The target is a bacterial DUF5615 domain-containing protein.

Target sequence: MEKIKLYIDEDLSDRIAVALRSKGFNVVSAHELDMRGKADKEQLAYATKHGRVLLPRNVKHFVILQREYYEKGMSHNGIVVTDYLPLKELSRRITNFLNVRQRDEIKNSLDWLQNYK

Starting nanobody, numbered sequentially along the chain: EVQLLESGGGLVQPGGSLRLSCAASGFTISSANMSWVRQAPGKGPEWVSGIYASFGLTYYARSVEGRFTISRDNSKNTLYLQMNSLRAEDTAVYYCAKIRRISFKNPERIIDHRGQGTLVTVSS

The two are predicted to dock like this:
Amino acid sequence: MEKIKLYIDEDLSDRIAVALRSKGFNVVSAHELDMRGKADKEQLAYATKHGRVLLPRNVKHFVILQREYYEKGMSHNGIVVTDYLPLKELSRRITNFLNVRQRDEIKNSLDWLQNYK
Amino acid sequence: EVQLLESGGGLVQPGGSLRLSCAASGFTISSANMSWVRQAPGKGPEWVSGIYASFGLTYYARSVEGRFTISRDNSKNTLYLQMNSLRAEDTAVYYCAKIRRISFKNPERIIDHRGQGTLVTVSS
């Protein structure tokens, strides 16, 4: 199965993307792209267009967006949401997520980073 | 060992109400993402409602929004589904589920554990 390619929202440090890439993971951040300040819908659309799972913090808004996508017959590559976390814990949970999940397992669904403590 | 036991199903007339209960053991429901999933005869599973561990955020399928209310009583480790204004299309076996993810398209793929289900029949 294909490995996850991750897109990290602007609300998270771009240092996470750099650190994860140094471990061999395919990760980019909104800070590294001209995507800062874009609405949550635009962030999801960008991640989808580029074959990436989106990692944002706004759980409620992304649950609403996922329902909208389903109702409109649209697809996305998956969303994994997080609460605010210290950088070390955030990096650890993202690493766990990327090691245990494959691309096809997360498609069109919303997961939580708390599942990867 | 995780166990989920649904109850409160039965026969009800259109426009009526039922309250489903799900007693949980082997884990703390306040620390889990919980959901109700239903399966009508001859149909695939349909996700109905969920409650997030964090903040108790609730969410609903559009078909039940405004009519159904999910809740939990953490002191009893019990999940509830209050179903009002019931319609014939709500007839299904209702399952309480501990879920890993939210999926409107493939609800069966995201269930860690579910109960045996409780039948709700809405008929004149």

All structures and outcomes here are computed predictions, and no binding has been measured.

## Mutant 1: p.Phe104Asn

Phe104, in the binder's CDR3, lies against target helix residues Gln66, Arg67 and Tyr70. Replacing it with asparagine is predicted to be harmless, and the parent sequence is unchanged. Asn104 still touches Tyr70 and hydrogen bonds to target Gln66 and, backbone to backbone, Asn108. These polar contacts may offset the loss of the ring and of the salt bridge from binder Glu65 to target Arg67.

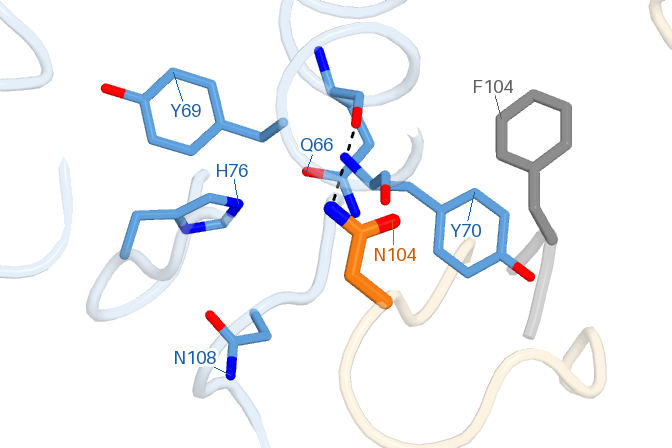
The p.Phe104Asn site, with the old side chain (gray) overlaid on the new one (orange) and target residues including Gln66, Tyr70 and Asn108 in blue. Throughout, dashed lines are the polar contacts of just the one model drawn; a bond that most other predictions lack is treated as absent in the text.

## Mutant 2: p.Lys105Ser

The next CDR3 residue, Lys105, rests on target Tyr70. The serine mutant ranks level with the parent sequence and is not kept. Serine also reaches Tyr70, so lysine's length and charge seem unnecessary for this contact.

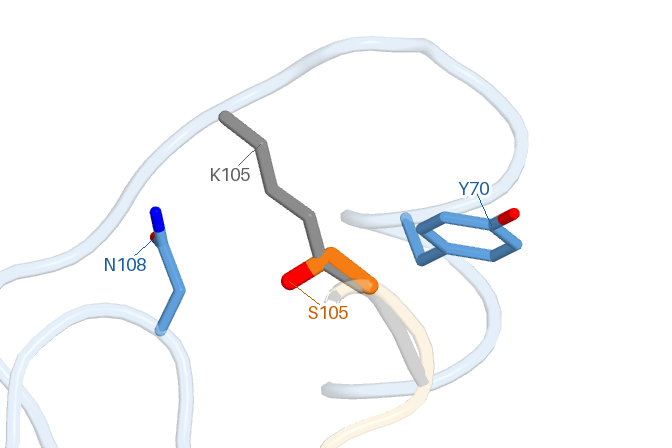
The p.Lys105Ser site beside target Tyr70 and Asn108.

## Mutant 3: p.Ile110Gly

Binder Ile110 sits in CDR3 and makes no consistent contact with the target. With glycine there, the mutant scores far above the parent sequence and takes its place. Gly110 makes no consistent contact either, so the contacts don't explain the gain. Glycine allows backbone angles that isoleucine cannot easily adopt, which might help the loop settle into its binding shape.

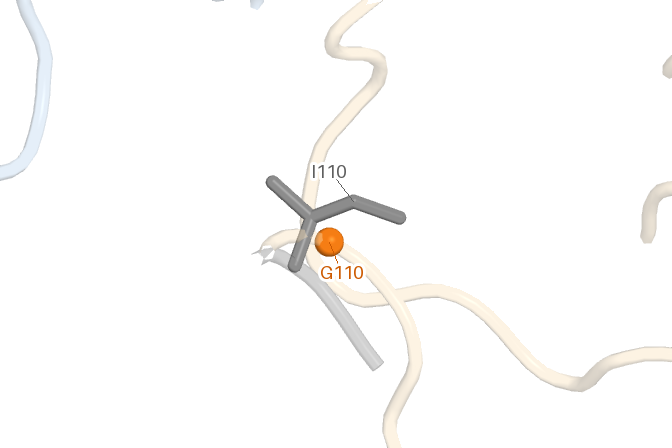
The p.Ile110Gly site, with no target residue near enough to draw.

## Mutant 4: p.Tyr52Thr

In CDR2, Tyr52 leans on Trp112 in a target strand. Threonine outperforms it in silico and is carried forward. Thr52 only grazes Trp112, while binder Trp47 now meets target Arg67. Possibly the bulky ring costs more in crowding than it provides in packing.

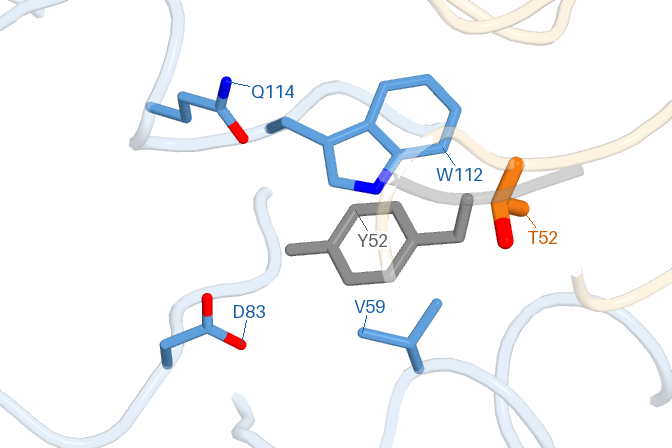
The p.Tyr52Thr site with target Val59, Asp83, Trp112 and Gln114.

## Mutant 5: p.Ile102Val and p.Phe104Ile

In CDR3, Ile102 nestles among target Val63, Leu110 and Trp112, with backbone hydrogen bonds to Gln66 and Leu110. Binder Phe104 covers target Gln66, Arg67 and Tyr70. The double mutant ranks far worse than the parent sequence.

Ile104 retains the same partners and Val102 keeps the hydrogen bonds, but the shorter valine loses its packing against Val63 and Leu110. An underfilled hydrophobic patch is a plausible cause, though the two substitutions can't be separated here.

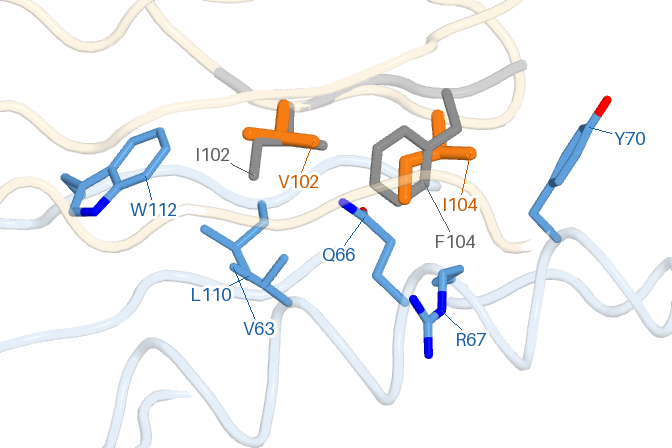
The p.Ile102Val and p.Phe104Ile sites with target Val63, Gln66, Arg67, Tyr70, Leu110 and Trp112.

## Mutant 6: p.Asn33Arg and p.Arg100Glu

Asn33 in CDR1 touches target Trp112. Arg100 in CDR3 makes a backbone hydrogen bond to target Asn115 and sits near the like charge of target Arg101. Together, the substitutions are predicted to be harmful.

Arg33 adds hydrogen bonds to target Gln114 and Asn115, and Glu100 removes the like-charge pairing. Some packing disappears, including binder Ile102 against target Leu110, but the contacts don't single out a cause or either substitution.

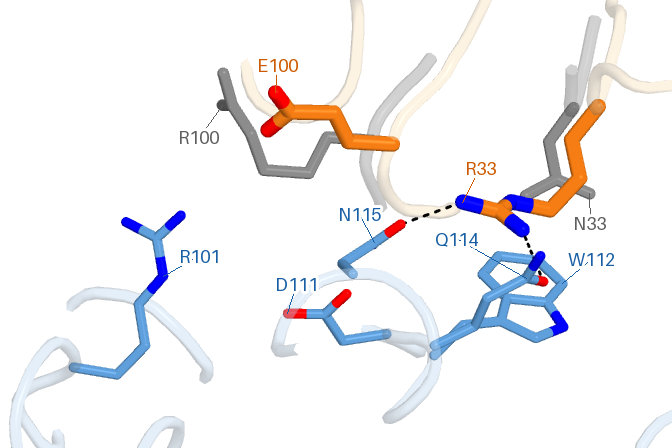
The p.Asn33Arg and p.Arg100Glu sites with target Arg101, Asp111, Trp112, Gln114 and Asn115.

## Mutant 7: p.Asn33Trp

Here binder Asn33, next to target Trp112, changes alone. Tryptophan makes no real difference in silico, so asparagine stays. The large ring reaches target Val59, Val81, Leu110 and Trp112, but binder Ile102 loses contact with Trp112. The new packing may simply substitute for the old.

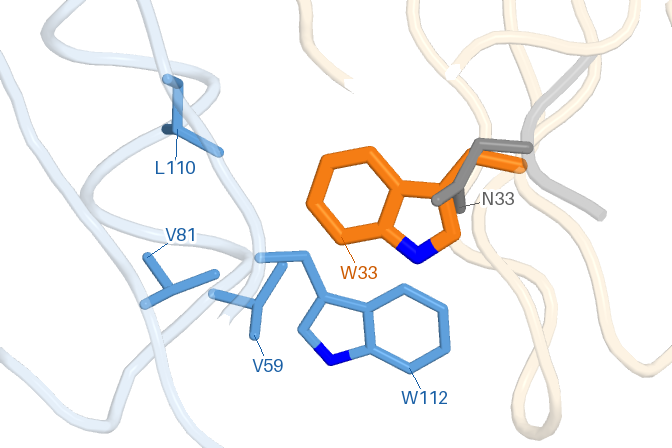
The p.Asn33Trp site among target Val59, Val81, Leu110 and Trp112.

## Mutant 8: p.Thr52Ile

Binder Thr52 makes only glancing contact with target Trp112. Isoleucine scores about the same and is not adopted. It sits more fully against Trp112, which suggests that extra packing here matters less than having a side chain smaller than tyrosine.

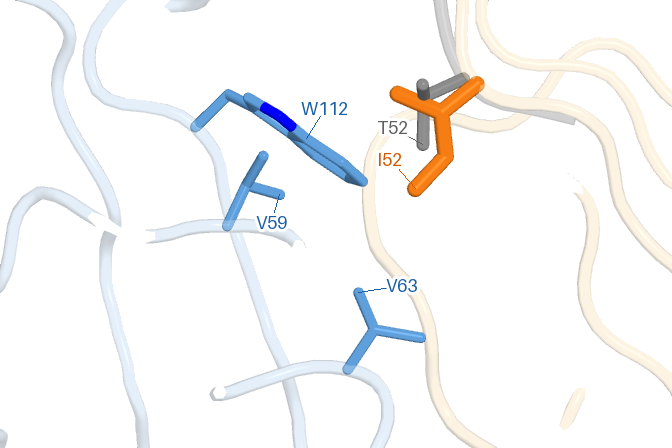
The p.Thr52Ile site near target Val59, Val63 and Trp112.

## Mutant 9: p.Thr52Glu and p.Ile102Arg

Charged residues replace binder Thr52, at the edge of target Trp112, and Ile102, which contacts target Val63, Gln66, Leu110 and Trp112. This mutant scores far below the parent sequence. No reliable pose emerges, so there are no new contacts to interpret. Burying charge against a hydrophobic surface is probably costly, but either substitution or both could be responsible.

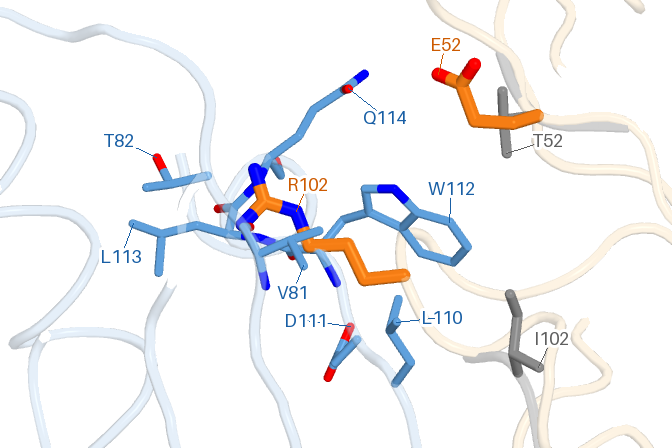
The p.Thr52Glu and p.Ile102Arg mutant laid onto the parent sequence's pose, near target Val81, Thr82 and Leu110 through Gln114.

## Mutant 10: p.Asn33Leu

Leucine puts a nonpolar side chain of similar size where binder Asn33 meets target Trp112. It underperforms the parent sequence in silico. Leu33 still touches Trp112, while packing shifts elsewhere: binder Tyr59 replaces Leu57 against target Lys60, and binder Ile102 loses its packing with target Leu110. These shifts give no clear explanation, but hydrophobicity alone seems insufficient at position 33.

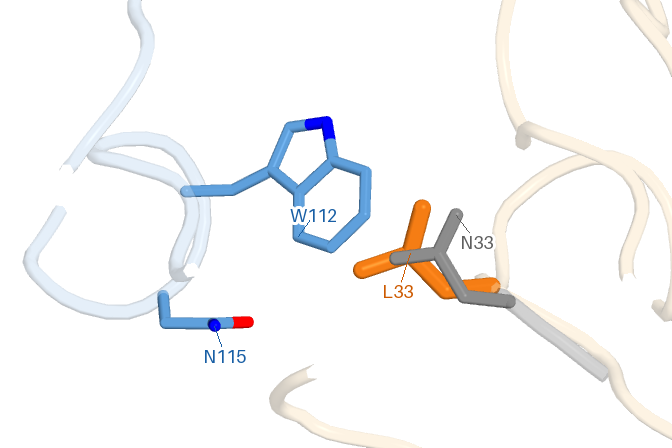
The p.Asn33Leu site beside target Trp112 and Asn115.

## Mutant 11: p.Lys105Ala

Binder Lys105, which lies against target Tyr70, is trimmed to alanine. The effect is predicted to be neutral, and lysine stays. Alanine keeps the Tyr70 contact just as serine does, again suggesting that the far end of the lysine contributes little.

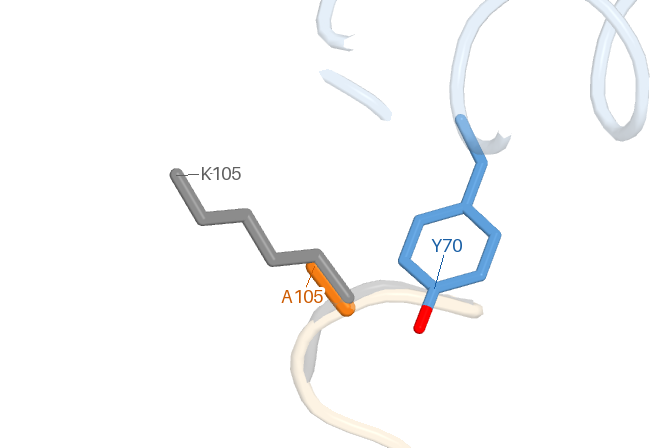
The p.Lys105Ala site next to target Tyr70.

## Mutant 12: p.Ile102Phe

An aromatic ring replaces binder Ile102 amid target Val63, Leu110 and Trp112. The mutant ranks worse than the parent sequence. Phe102 holds on to Trp112 and the backbone bond with Leu110, but gives up packing with Val63 and Leu110 and the hydrogen bond to target Gln66. Binder Ser103 gains contacts with target Asn108 and Ser109, apparently too little to make up for a ring that fits the patch poorly.

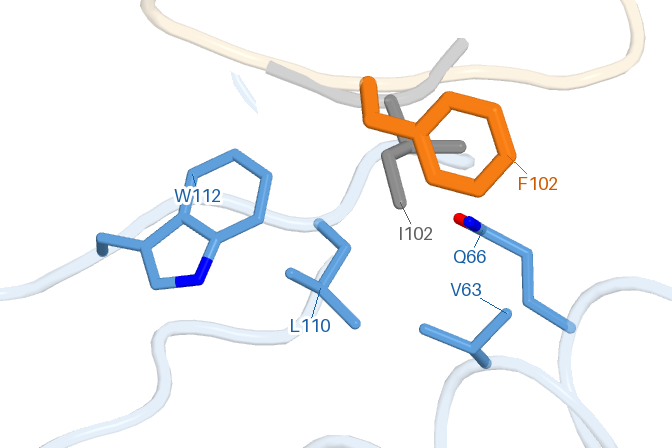
The p.Ile102Phe site with target Val63, Gln66, Leu110 and Trp112.

## Mutant 13: p.Asn33Asp

Aspartate preserves the shape of binder Asn33 while placing a negative charge by its partner, target Trp112. The substitution is predicted to be harmful. The contacts are unchanged, so the likely cost is partly stripping water from a carboxylate beside a nonpolar ring.

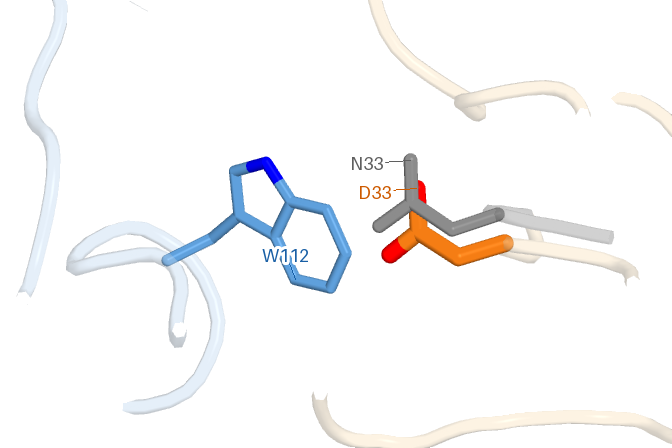
The p.Asn33Asp site against target Trp112.

## Mutant 14: p.Tyr59Phe and p.Arg100Gln

Tyr59 in CDR2 touches target Val63, and binder Arg100 bonds through its backbone to target Asn115, close to the positive target Arg101. The double mutant outperforms the parent sequence in silico, and both substitutions are carried forward.

Phe59 contacts target Lys60 as well as Val63. Gln100 keeps the backbone bond, sheds the charge and adds hydrogen bonds to target Asp111 and Tyr116. Either substitution could account for the gain. The packing contacts lost in mutants 6 and 10 are lost here too, so those losses alone are unlikely to decide the ranking.

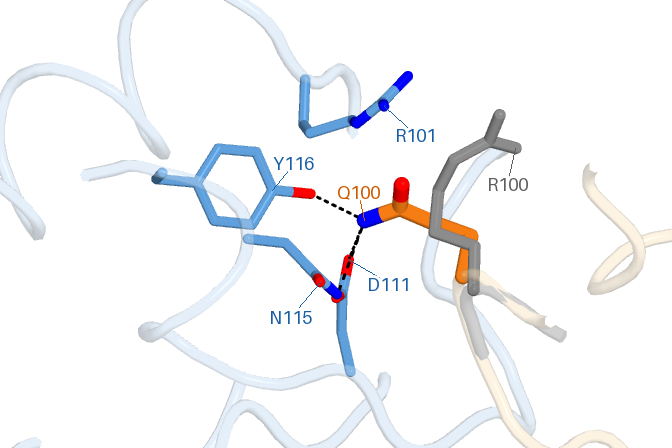
The p.Arg100Gln site with target Arg101, Asp111, Asn115 and Tyr116.

## Mutant 15: p.Ala53Thr and p.Phe59Trp

In CDR2, Ala53 just brushes target Gln114, and Phe59 lies across target Lys60 and Val63. The mutant scores below the parent sequence and is dropped. Thr53 gains packing and a hydrogen bond with Gln114, but Trp59 loses Lys60, and binder Ser103 loses a hydrogen bond to the backbone of target Asn108. Tryptophan may be too bulky here, although neither substitution is tested alone.

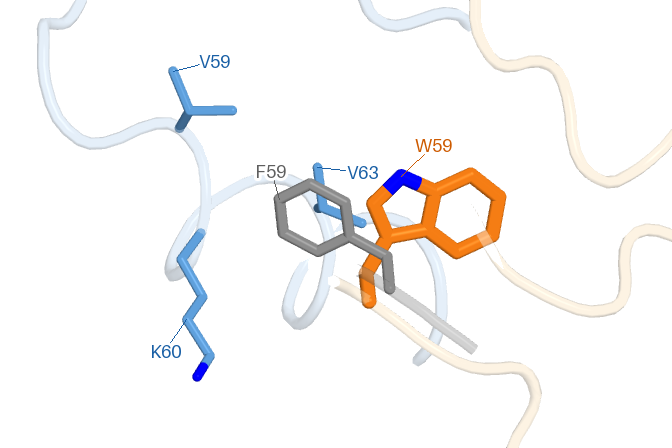
The p.Phe59Trp site with target Val59, Lys60 and Val63.

## What the predictions favor

The best design is mutant 14, which carries p.Tyr52Thr, p.Tyr59Phe, p.Arg100Gln and p.Ile110Gly. It ranks far better than the starting nanobody, and its interface is predicted with confidence.

Final sequence: EVQLLESGGGLVQPGGSLRLSCAASGFTISSANMSWVRQAPGKGPEWVSGITASFGLTFYARSVEGRFTISRDNSKNTLYLQMNSLRAEDTAVYYCAKIQRISFKNPERGIDHRGQGTLVTVSS

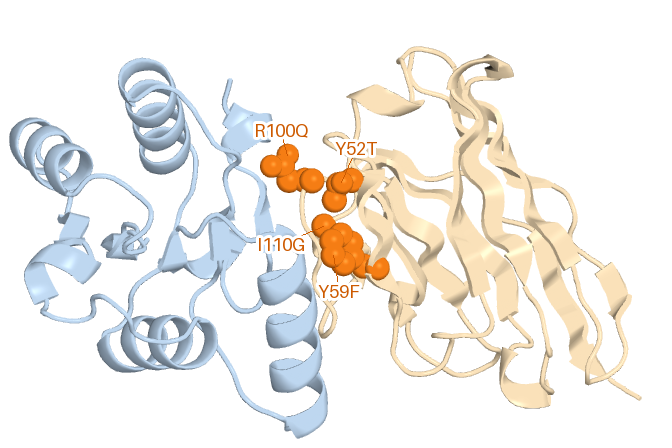
The final complex, with the target pale blue, the binder pale orange and side chains that differ from the start as orange spheres.

The modelled interface centers on CDR3. Binder Ile102 pairs its backbone with target Leu110 and sits against Val63 and Trp112, and every mutant that replaces it ranks worse. Around it, binder Phe104 covers the target helix, and binder Arg101, Arg62 and Glu65 form salt bridges with target Asp111, Glu71 and Arg67, respectively, although those charged positions are never varied.

On the binder, the predictions favor glycine at 110, a compact uncharged residue such as threonine or isoleucine at 52, and phenylalanine at 59 together with glutamine at 100. Position 33 accepts asparagine or tryptophan, 104 tolerates asparagine, and 105 can be small. They argue against resizing Ile102, putting leucine at 33, combining Thr53 with Trp59, and bringing charge against the hydrophobic surface around target Trp112.